A phenylalanine flanked by arginines in a surface loop marks this site on an acyl dehydratase from Actinomycetes, offering an aromatic ring amid positive charge. The binder is a nanobody, numbered sequentially along its chain rather than by an antibody scheme. All structures and outcomes here are computed predictions, untested by experiment.

Target sequence: MELPVQTYRVTRADLVRYAGASGDFNPIHWSDRTATGVGLPGVIAHGMFTMALVGRAVAGWAGSPDAVVDFGVRFTRPVVVPDTDEGTEIEVAAVVKEVTEDGLTRLDITATCRGEKVLSQARALVRTTR

Starting nanobody: QVQLQESGGGLVQAGGSLRLSCAASGNTSNIYIMGWYRQAPGKERELVAGIDRDGRINYADSVKGRFTISRDNAKNTVYLQMNSLKPEDTAVYYCAVLEYDPEGTGAVTLYWGQGTQVTVSS

A model of the two together, with the target as the first chain:
Amino acid sequence: MELPVQTYRVTRADLVRYAGASGDFNPIHWSDRTATGVGLPGVIAHGMFTMALVGRAVAGWAGSPDAVVDFGVRFTRPVVVPDTDEGTEIEVAAVVKEVTEDGLTRLDITATCRGEKVLSQARALVRTTR
Amino acid sequence: QVQLQESGGGLVQAGGSLRLSCAASGNTSNIYIMGWYRQAPGKERELVAGIDRDGRINYADSVKGRFTISRDNAKNTVYLQMNSLKPEDTAVYYCAVLEYDPEGTGAVTLYWGQGTQVTVSS
């Protein structure tokens, strides 16, 4: 069963806000010169920012953050965020993999940016409403 | 940790060719970008060419058409074929790898080789 796709816009301003909130001021998240100097195509989102967006999608599908029992990801590609008002978009999709006897639902999650996966092993376990 | 083993530098006359190689060993599962940088005396280190896991390539403008980067993912090895060499290409060439997510936090880590000297005589 496929769940409703969630789409999130990500801008340079979002990354500035997240840097302040998280304390992660690594210049690969705000300086194109630094990012390209280490071989990246440009400024990238914090990995944990991307995970937070996916967590928001999981909580939305579950109906409440309190219903999320377990949630985990690995990071496979950076999310490049251009210096434009449009930024980029992350598309988050999920399929129901399993419903357990205990009333838990296992989700396999796919997060893509510009058609390419940015997370791997993205999974959640949520409480199922009856 | 990633360890880098560079080879292929040396002295060559202008118009000549050299091929650099760099093998990565150790925990290579998170290598995302492999590339070559160079540093001439008194200058900042600059990107020469990079190639990512998906085969996307970036060249410095000064080497386009003369240098070719390639990558063997099975051997975790990156190559730089340098043709039509000029005295201006004289520098220490460094292999570098960029890891993405080595610790599960989405962090980026950059490893450098020891460097190999390329000298182009006129």
């Amino acid at each position: 069963m496929e769940l409703p796709v969630q789409t999130y816009r990500v801008t340079r301003a979002d990354l500035v806000r997240y840097a302040g909130a998280s304390g992660d001021f690594n210049p690969i998240h705000w300086s194109d010169r630094t990012a390209t100097g280490v071989g990246l195509p440009g400024v990238i989102a914090h990995g944990m920012f991307t995970m937070a967006l996916v967590g928001r999608a999981v909580a939305g599908w579950a109906g409440s953050p309190d219903a999320v029992v377990d949630f985990g990801v690995r990071f496979t590609r950076p999310v490049v965020v251009p210096d434009t008002d449009e930024g980029t978009e992350i598309e988050v999709a999920a399929v129901v993999k399993e419903v357990t006897e205990d009333g838990l639902t296992r989700l396999d999650i796919t997060a893509t940016c510009r058609g390419e996966k940015v997370l791997s092993q993205a999974r959640a376990l949520v409480r199922t409403t009856r | 940790q990633v360890q880098l083993q560079e080879s292929g530098g040396g002295l060559v006359q202008a118009g000549g060719s050299l091929r650099l190689s760099c093998a990565a060993s150790g925990n290579t599962s998170n290598i995302y970008i492999m590339g070559w940088y160079r540093q001439a005396p008194g200058k900042e280190r600059e990107l020469v060419a990079g190639i990512d896991r998906d085969g996307r390539i970036n060249y410095a403008d000064s080497v386009k058409g003369r240098f070719t980067i390639s990558r063997d993912n099975a051997k975790n090895t990156v190559y730089l074929q340098m043709n039509s060499l000029k005295p201006e290409d004289t520098a220490v060439y460094y292999c570098a790898v960029l890891e993405y997510d080595p610790e599960g936090t989405g962090a980026v880590t950059l490893y450098w080789g020891q460097g190999t000297q390329v000298t182009v005589s006129s």

The target's loop runs R74, F75, T76, R77, P78, and the site also includes a patch around V38, G39 and L40, plus I28, M48 and the acidic E116. Each round swaps binder residues in the running best, initially the starting nanobody.

## Round 1: positions 53 and 101

What follows from R to E at position 53 in CDR2 and D to M at position 101 in CDR3?

The pair is predicted to weaken binding greatly, and no reliable pose emerges. Binder R53 hydrogen-bonds to target T76, while binder D101 forms a salt bridge with target R74 and hydrogen-bonds to the loop's backbone. Methionine cannot supply that charge, though either swap could be responsible.

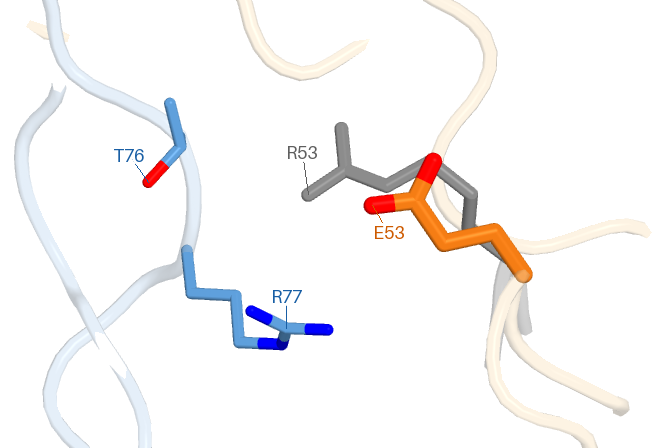
R to E at position 53 beside target T76 and R77, with the old side chain gray, the new one orange and target residues blue. Throughout, dashed lines are the polar contacts of just the one model drawn; the description keeps to bonds found in a majority of the models.

## Round 2: positions 56 and 100

How does the design fare with R to T at position 56 in CDR2 and Y to K at position 100 in CDR3?

Binding is predicted to diminish sharply, with the binder's placement left uncertain. Threonine cannot reproduce R56's salt bridge to target E116. Lysine replaces a ring lying along target F75 to P78, and its charge may be unwelcome near the arginines.

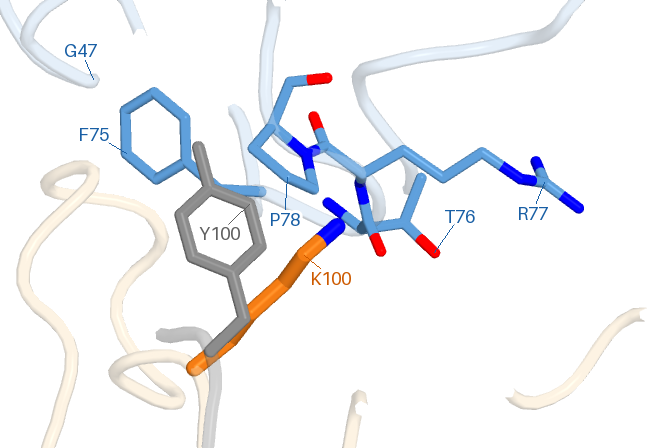
Y to K at position 100, overlaid on the earlier pose, with target F75 to P78.

## Round 3: positions 32 and 56

What about Y to F at position 32 in CDR1 and R to K at position 56?

These swaps are predicted to weaken binding. F32 keeps target P78 and adds R77. K56 still pairs with target E116 but also sits near the positive R77, a possible repulsion. Elsewhere, binder I33 leaves target G39, and D101's backbone loses its hydrogen bond to R74.

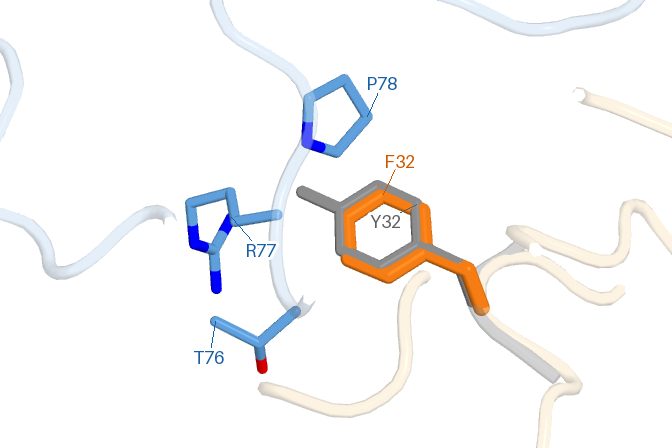
Y to F at position 32 near target T76, R77 and P78.

## Round 4: positions 54 and 100

What comes of D to Y at position 54 in CDR2 and Y to L at position 100?

Together they are predicted to boost binding, and this becomes the running best. Y54 trades a salt bridge with target R77 for packing against it and hydrogen bonds to T76. It also removes a negative charge near target E116. L100 covers F75, T76 and R77 but not P78, so the aromatic ring appears dispensable. Neither swap can be credited alone.

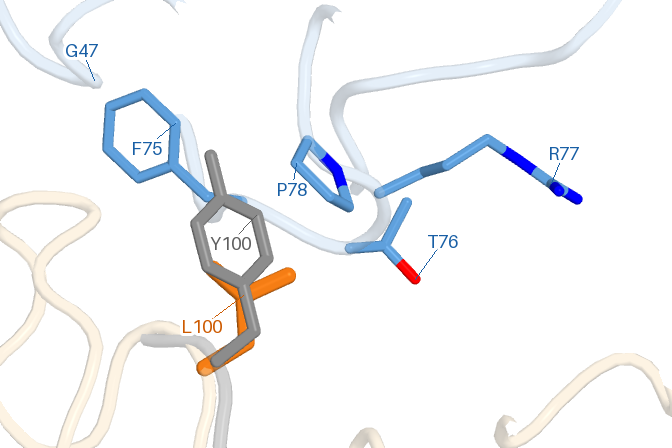
Y to L at position 100 beside target F75 to P78.

## Round 5: positions 34, 54 and 110

What happens with M to R at position 34 in CDR1, Y to D at position 54 and L to Q at position 110 in CDR3?

The trio is predicted to strengthen binding and is carried forward. D54 regains its salt bridge with target R77, Q110 rests on target V38 as leucine did, and position 34 has no lasting contact before or after. Binder Y32 gains R77, while L98 loses L40. These mixed changes leave the cause unclear.

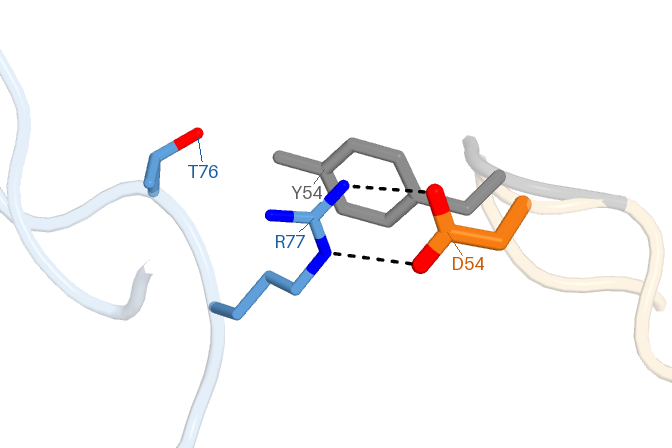
Y to D at position 54 beside target T76 and R77.

## Round 6: positions 102 and 103

How do P to A at position 102 and E to D at position 103, both in CDR3, play out?

They are predicted to boost binding, giving a new running best. Proline only grazed target R74, and neither new residue holds a contact. Binder L98 recovers target L40, while L100 leaves F75. Removing proline's rigid ring may let the loop settle differently, but the contacts offer little explanation.

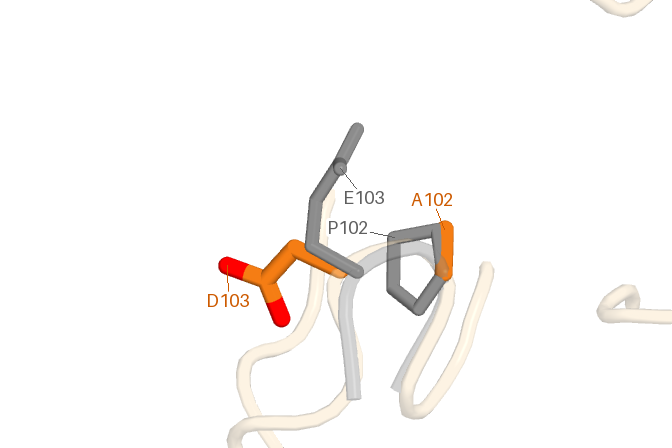
P to A at position 102 and E to D at position 103, with no target residue near enough to draw.

## Round 7: positions 100, 107 and 110

What results from three CDR3 swaps, L to Y at position 100, A to S at position 107 and Q to L at position 110?

The combination is predicted to diminish binding. Y100 adds target F75 and P78, L110 stays on V38, and S107 makes no lasting contact. Broader packing evidently need not help, and the contacts do not account for the decline.

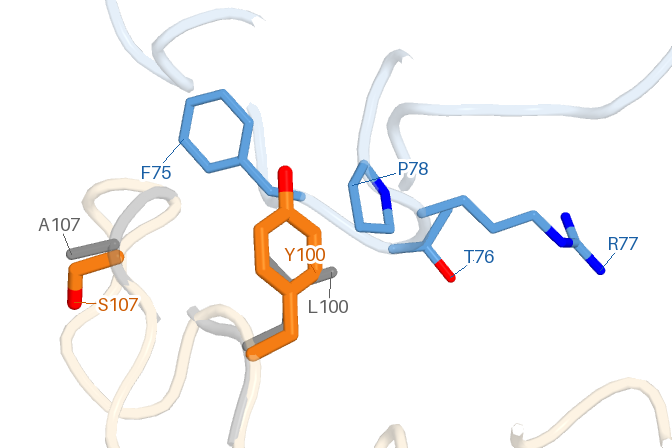
L to Y at position 100 and A to S at position 107, with target F75 to P78.

## Round 8: positions 33 and 104

What is the effect of I to S at position 33 in CDR1 and G to S at position 104 in CDR3?

Binding is predicted to weaken substantially. Small, polar serine gives up isoleucine's packing on target G39 and L40. S104 hydrogen-bonds to target R74, which glycine only brushed, but lost nonpolar contact or reduced loop flexibility may outweigh that.

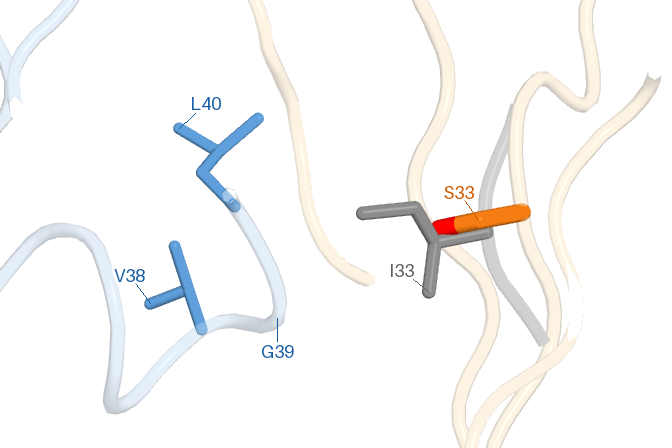
I to S at position 33 near target V38, G39 and L40.

## Round 9: positions 33, 100 and 108

What about I to V at position 33, L to Q at position 100 and V to L at position 108 in CDR3?

This set is predicted to diminish binding. The shorter V33 keeps target G39 but loses L40, and Q100 shifts from T76 and R77 to F75. L108 extends beyond target I28 to L40 and I44. Meanwhile binder D101 loses its salt bridge to R74, a cost the added packing may not cover.

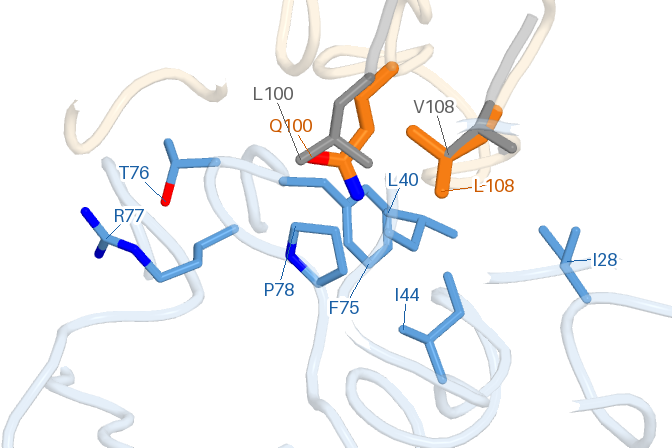
L to Q at position 100 and V to L at position 108, with target I28, L40, I44 and F75 to P78.

## Round 10: positions 32 and 105

Where do Y to F at position 32 and T to D at position 105 in CDR3 lead?

They are predicted to weaken binding severely. F32 keeps target P78 but exchanges R77 for L40. Threonine lightly met target G47, M48 and F75, whereas D105 presses on M48. Placing a charge against that nonpolar side chain is plausibly costly.

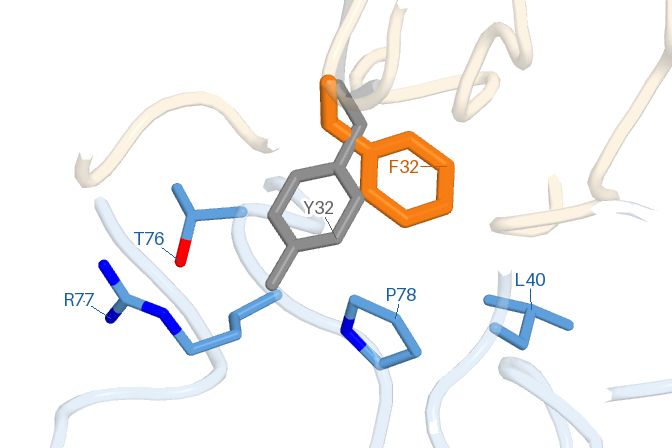
Y to F at position 32 near target L40, R77 and P78.

## Round 11: positions 54 and 104

What follows from D to Y at position 54 and G to W at position 104?

Binding is predicted to diminish steeply. Y54 replaces the salt bridge to target R77 with packing and a hydrogen bond to T76's backbone, while W104 only skims M48 and F75. Binder D103 takes over the R74 salt bridge from D101. Since Y54 featured in an earlier gain, disturbance of CDR3 by tryptophan is the likelier explanation.

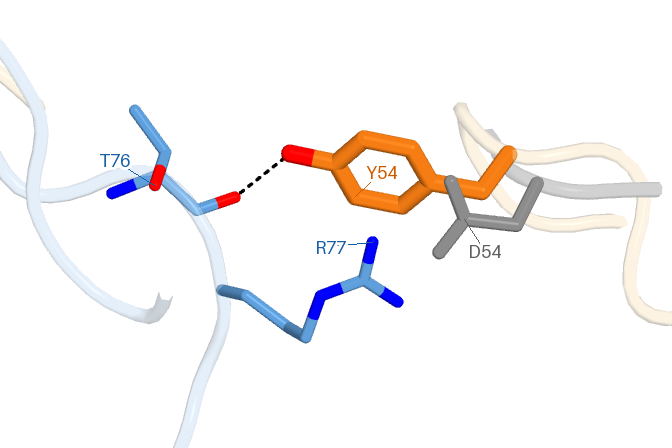
D to Y at position 54 beside target T76 and R77.

## Round 12: positions 54, 104 and 106

How does the design respond to D to L at position 54, G to V at position 104 and G to S at position 106 in CDR3?

The swaps are predicted to weaken binding greatly, and no dependable arrangement is found. Leucine cannot form a salt bridge with target R77. Both glycines lay lightly against target F75, where side chains may crowd the interface or restrict the loop's turn.

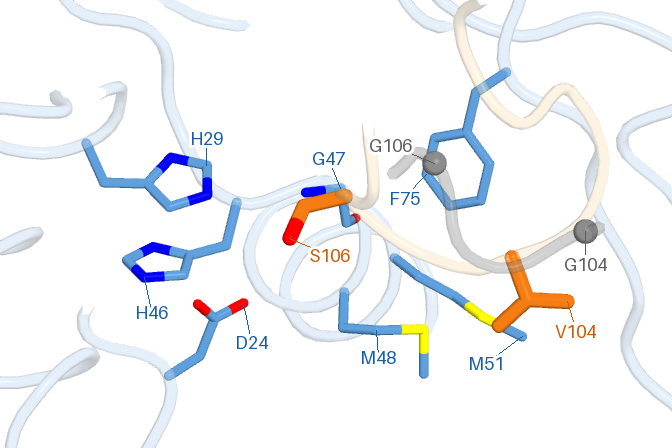
G to V at position 104 and G to S at position 106, overlaid on the earlier pose near target G47, M48 and F75.

## Round 13: positions 54 and 105

What comes of D to Y at position 54 with T to M at position 105?

This pair is predicted to diminish binding heavily. Y54 again lies against target R77, and M105 packs against M48. Binder D101 loses its bonds to R74 and to F75's backbone, while A102 and D103 take up those partners. The longer methionine may push CDR3 into a less favorable position.

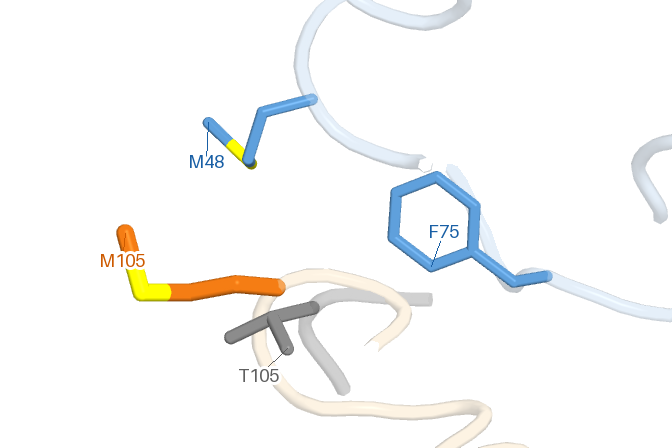
T to M at position 105 beside target M48 and F75.

## Round 14: positions 53, 54 and 101

What happens with R to L at position 53, D to E at position 54 and D to Y at position 101?

Binding is predicted to weaken drastically. E54 preserves the salt bridge to target R77, but L53 loses the hydrogen bonds to T76. Y101 spreads over F75 to P78 without aspartate's polar links, and binder L100 moves off T76 and R77. Packing seems a poor replacement for those bonds.

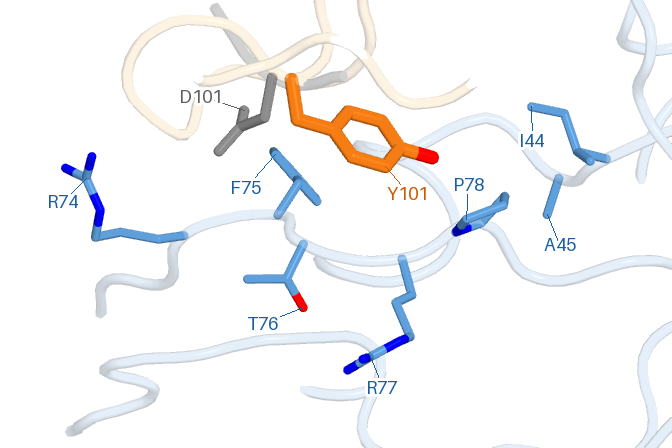
D to Y at position 101 alongside target R74 to P78.

## Round 15: positions 103, 104 and 110

What about D to R at position 103, G to T at position 104 and Q to L at position 110?

These are predicted to diminish binding. R103 brings positive charge against target R74, T104 grazes M48 and F75, and L110 keeps V38. Binder D101 again loses its bonds to R74 and F75, perhaps through the new charge or the missing glycine.

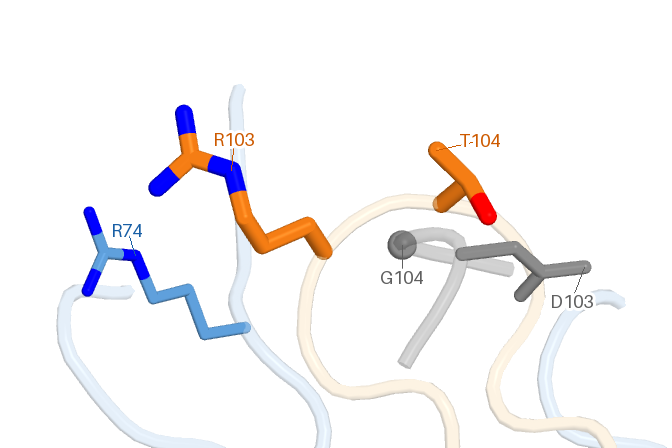
G to T at position 104 and D to R at position 103 near target R74.

## Round 16: positions 56 and 110

How do R to H at position 56 and Q to H at position 110 turn out?

They are predicted to weaken binding. H110 keeps target V38 and adds a hydrogen bond to its backbone. Shorter and mostly uncharged, H56 loses the salt bridge to target E116, probably the greater effect.

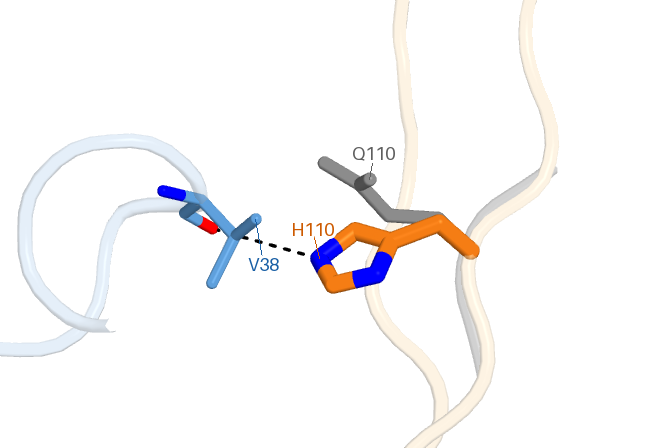
Q to H at position 110 beside target V38.

## Round 17: positions 100 and 101

What results from L to T at position 100 and D to E at position 101?

Binding is predicted to diminish sharply. T100 leaves target T76 and R77, E101 loses the bonds to R74 and F75, and both merely brush F75. Glutamate retains the charge, so aspartate's length may matter, although the threonine could also be responsible.

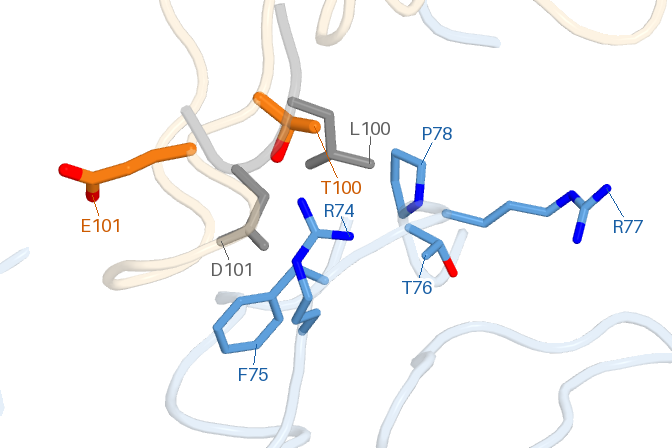
D to E at position 101 and L to T at position 100, with target R74 to P78.

## What the predictions favor

The overall best comes from round 6, with a confidently modelled interface and much stronger predicted binding than the start. It differs from the start by R34, L100, A102, D103 and Q110.

Final sequence: QVQLQESGGGLVQAGGSLRLSCAASGNTSNIYIRGWYRQAPGKERELVAGIDRDGRINYADSVKGRFTISRDNAKNTVYLQMNSLKPEDTAVYYCAVLELDADGTGAVTQYWGQGTQVTVSS

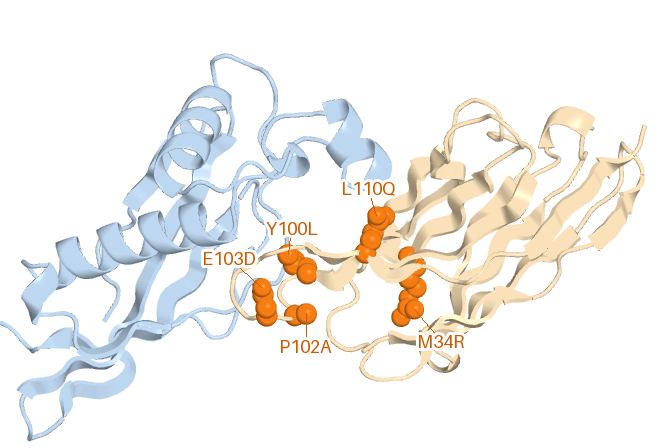
The final complex, with the target pale blue, the binder pale orange and side chains changed from the start as orange spheres.

Because swaps always came in groups, individual preferences are inferences. At the target's loop, the predictions favor a short acid at binder position 101 for R74 and F75's backbone, and arginine at 53 to hydrogen-bond with T76. Leucine at 100 and tyrosine at 32 cover T76 to P78. Aspartate at 54 pairs with target R77, though tyrosine can serve in some settings, and arginine at 56 pairs with E116.

On the neighboring patch, they favor nonpolar binder residues: I33 against G39 and L40, L98 against V38 and L40, and V108 against I28. Framework Y37, never varied, hydrogen-bonds to the backbone of target G37 and V38, and glutamine suits position 110 beside V38.

The predictions discourage positive charge at binder positions 100 and 103, replacing the glycines at 104 and 106, and putting a charged or longer residue at 105. Above all, they disfavor gaining packing at the expense of D101's hold on the target's R74 and F75.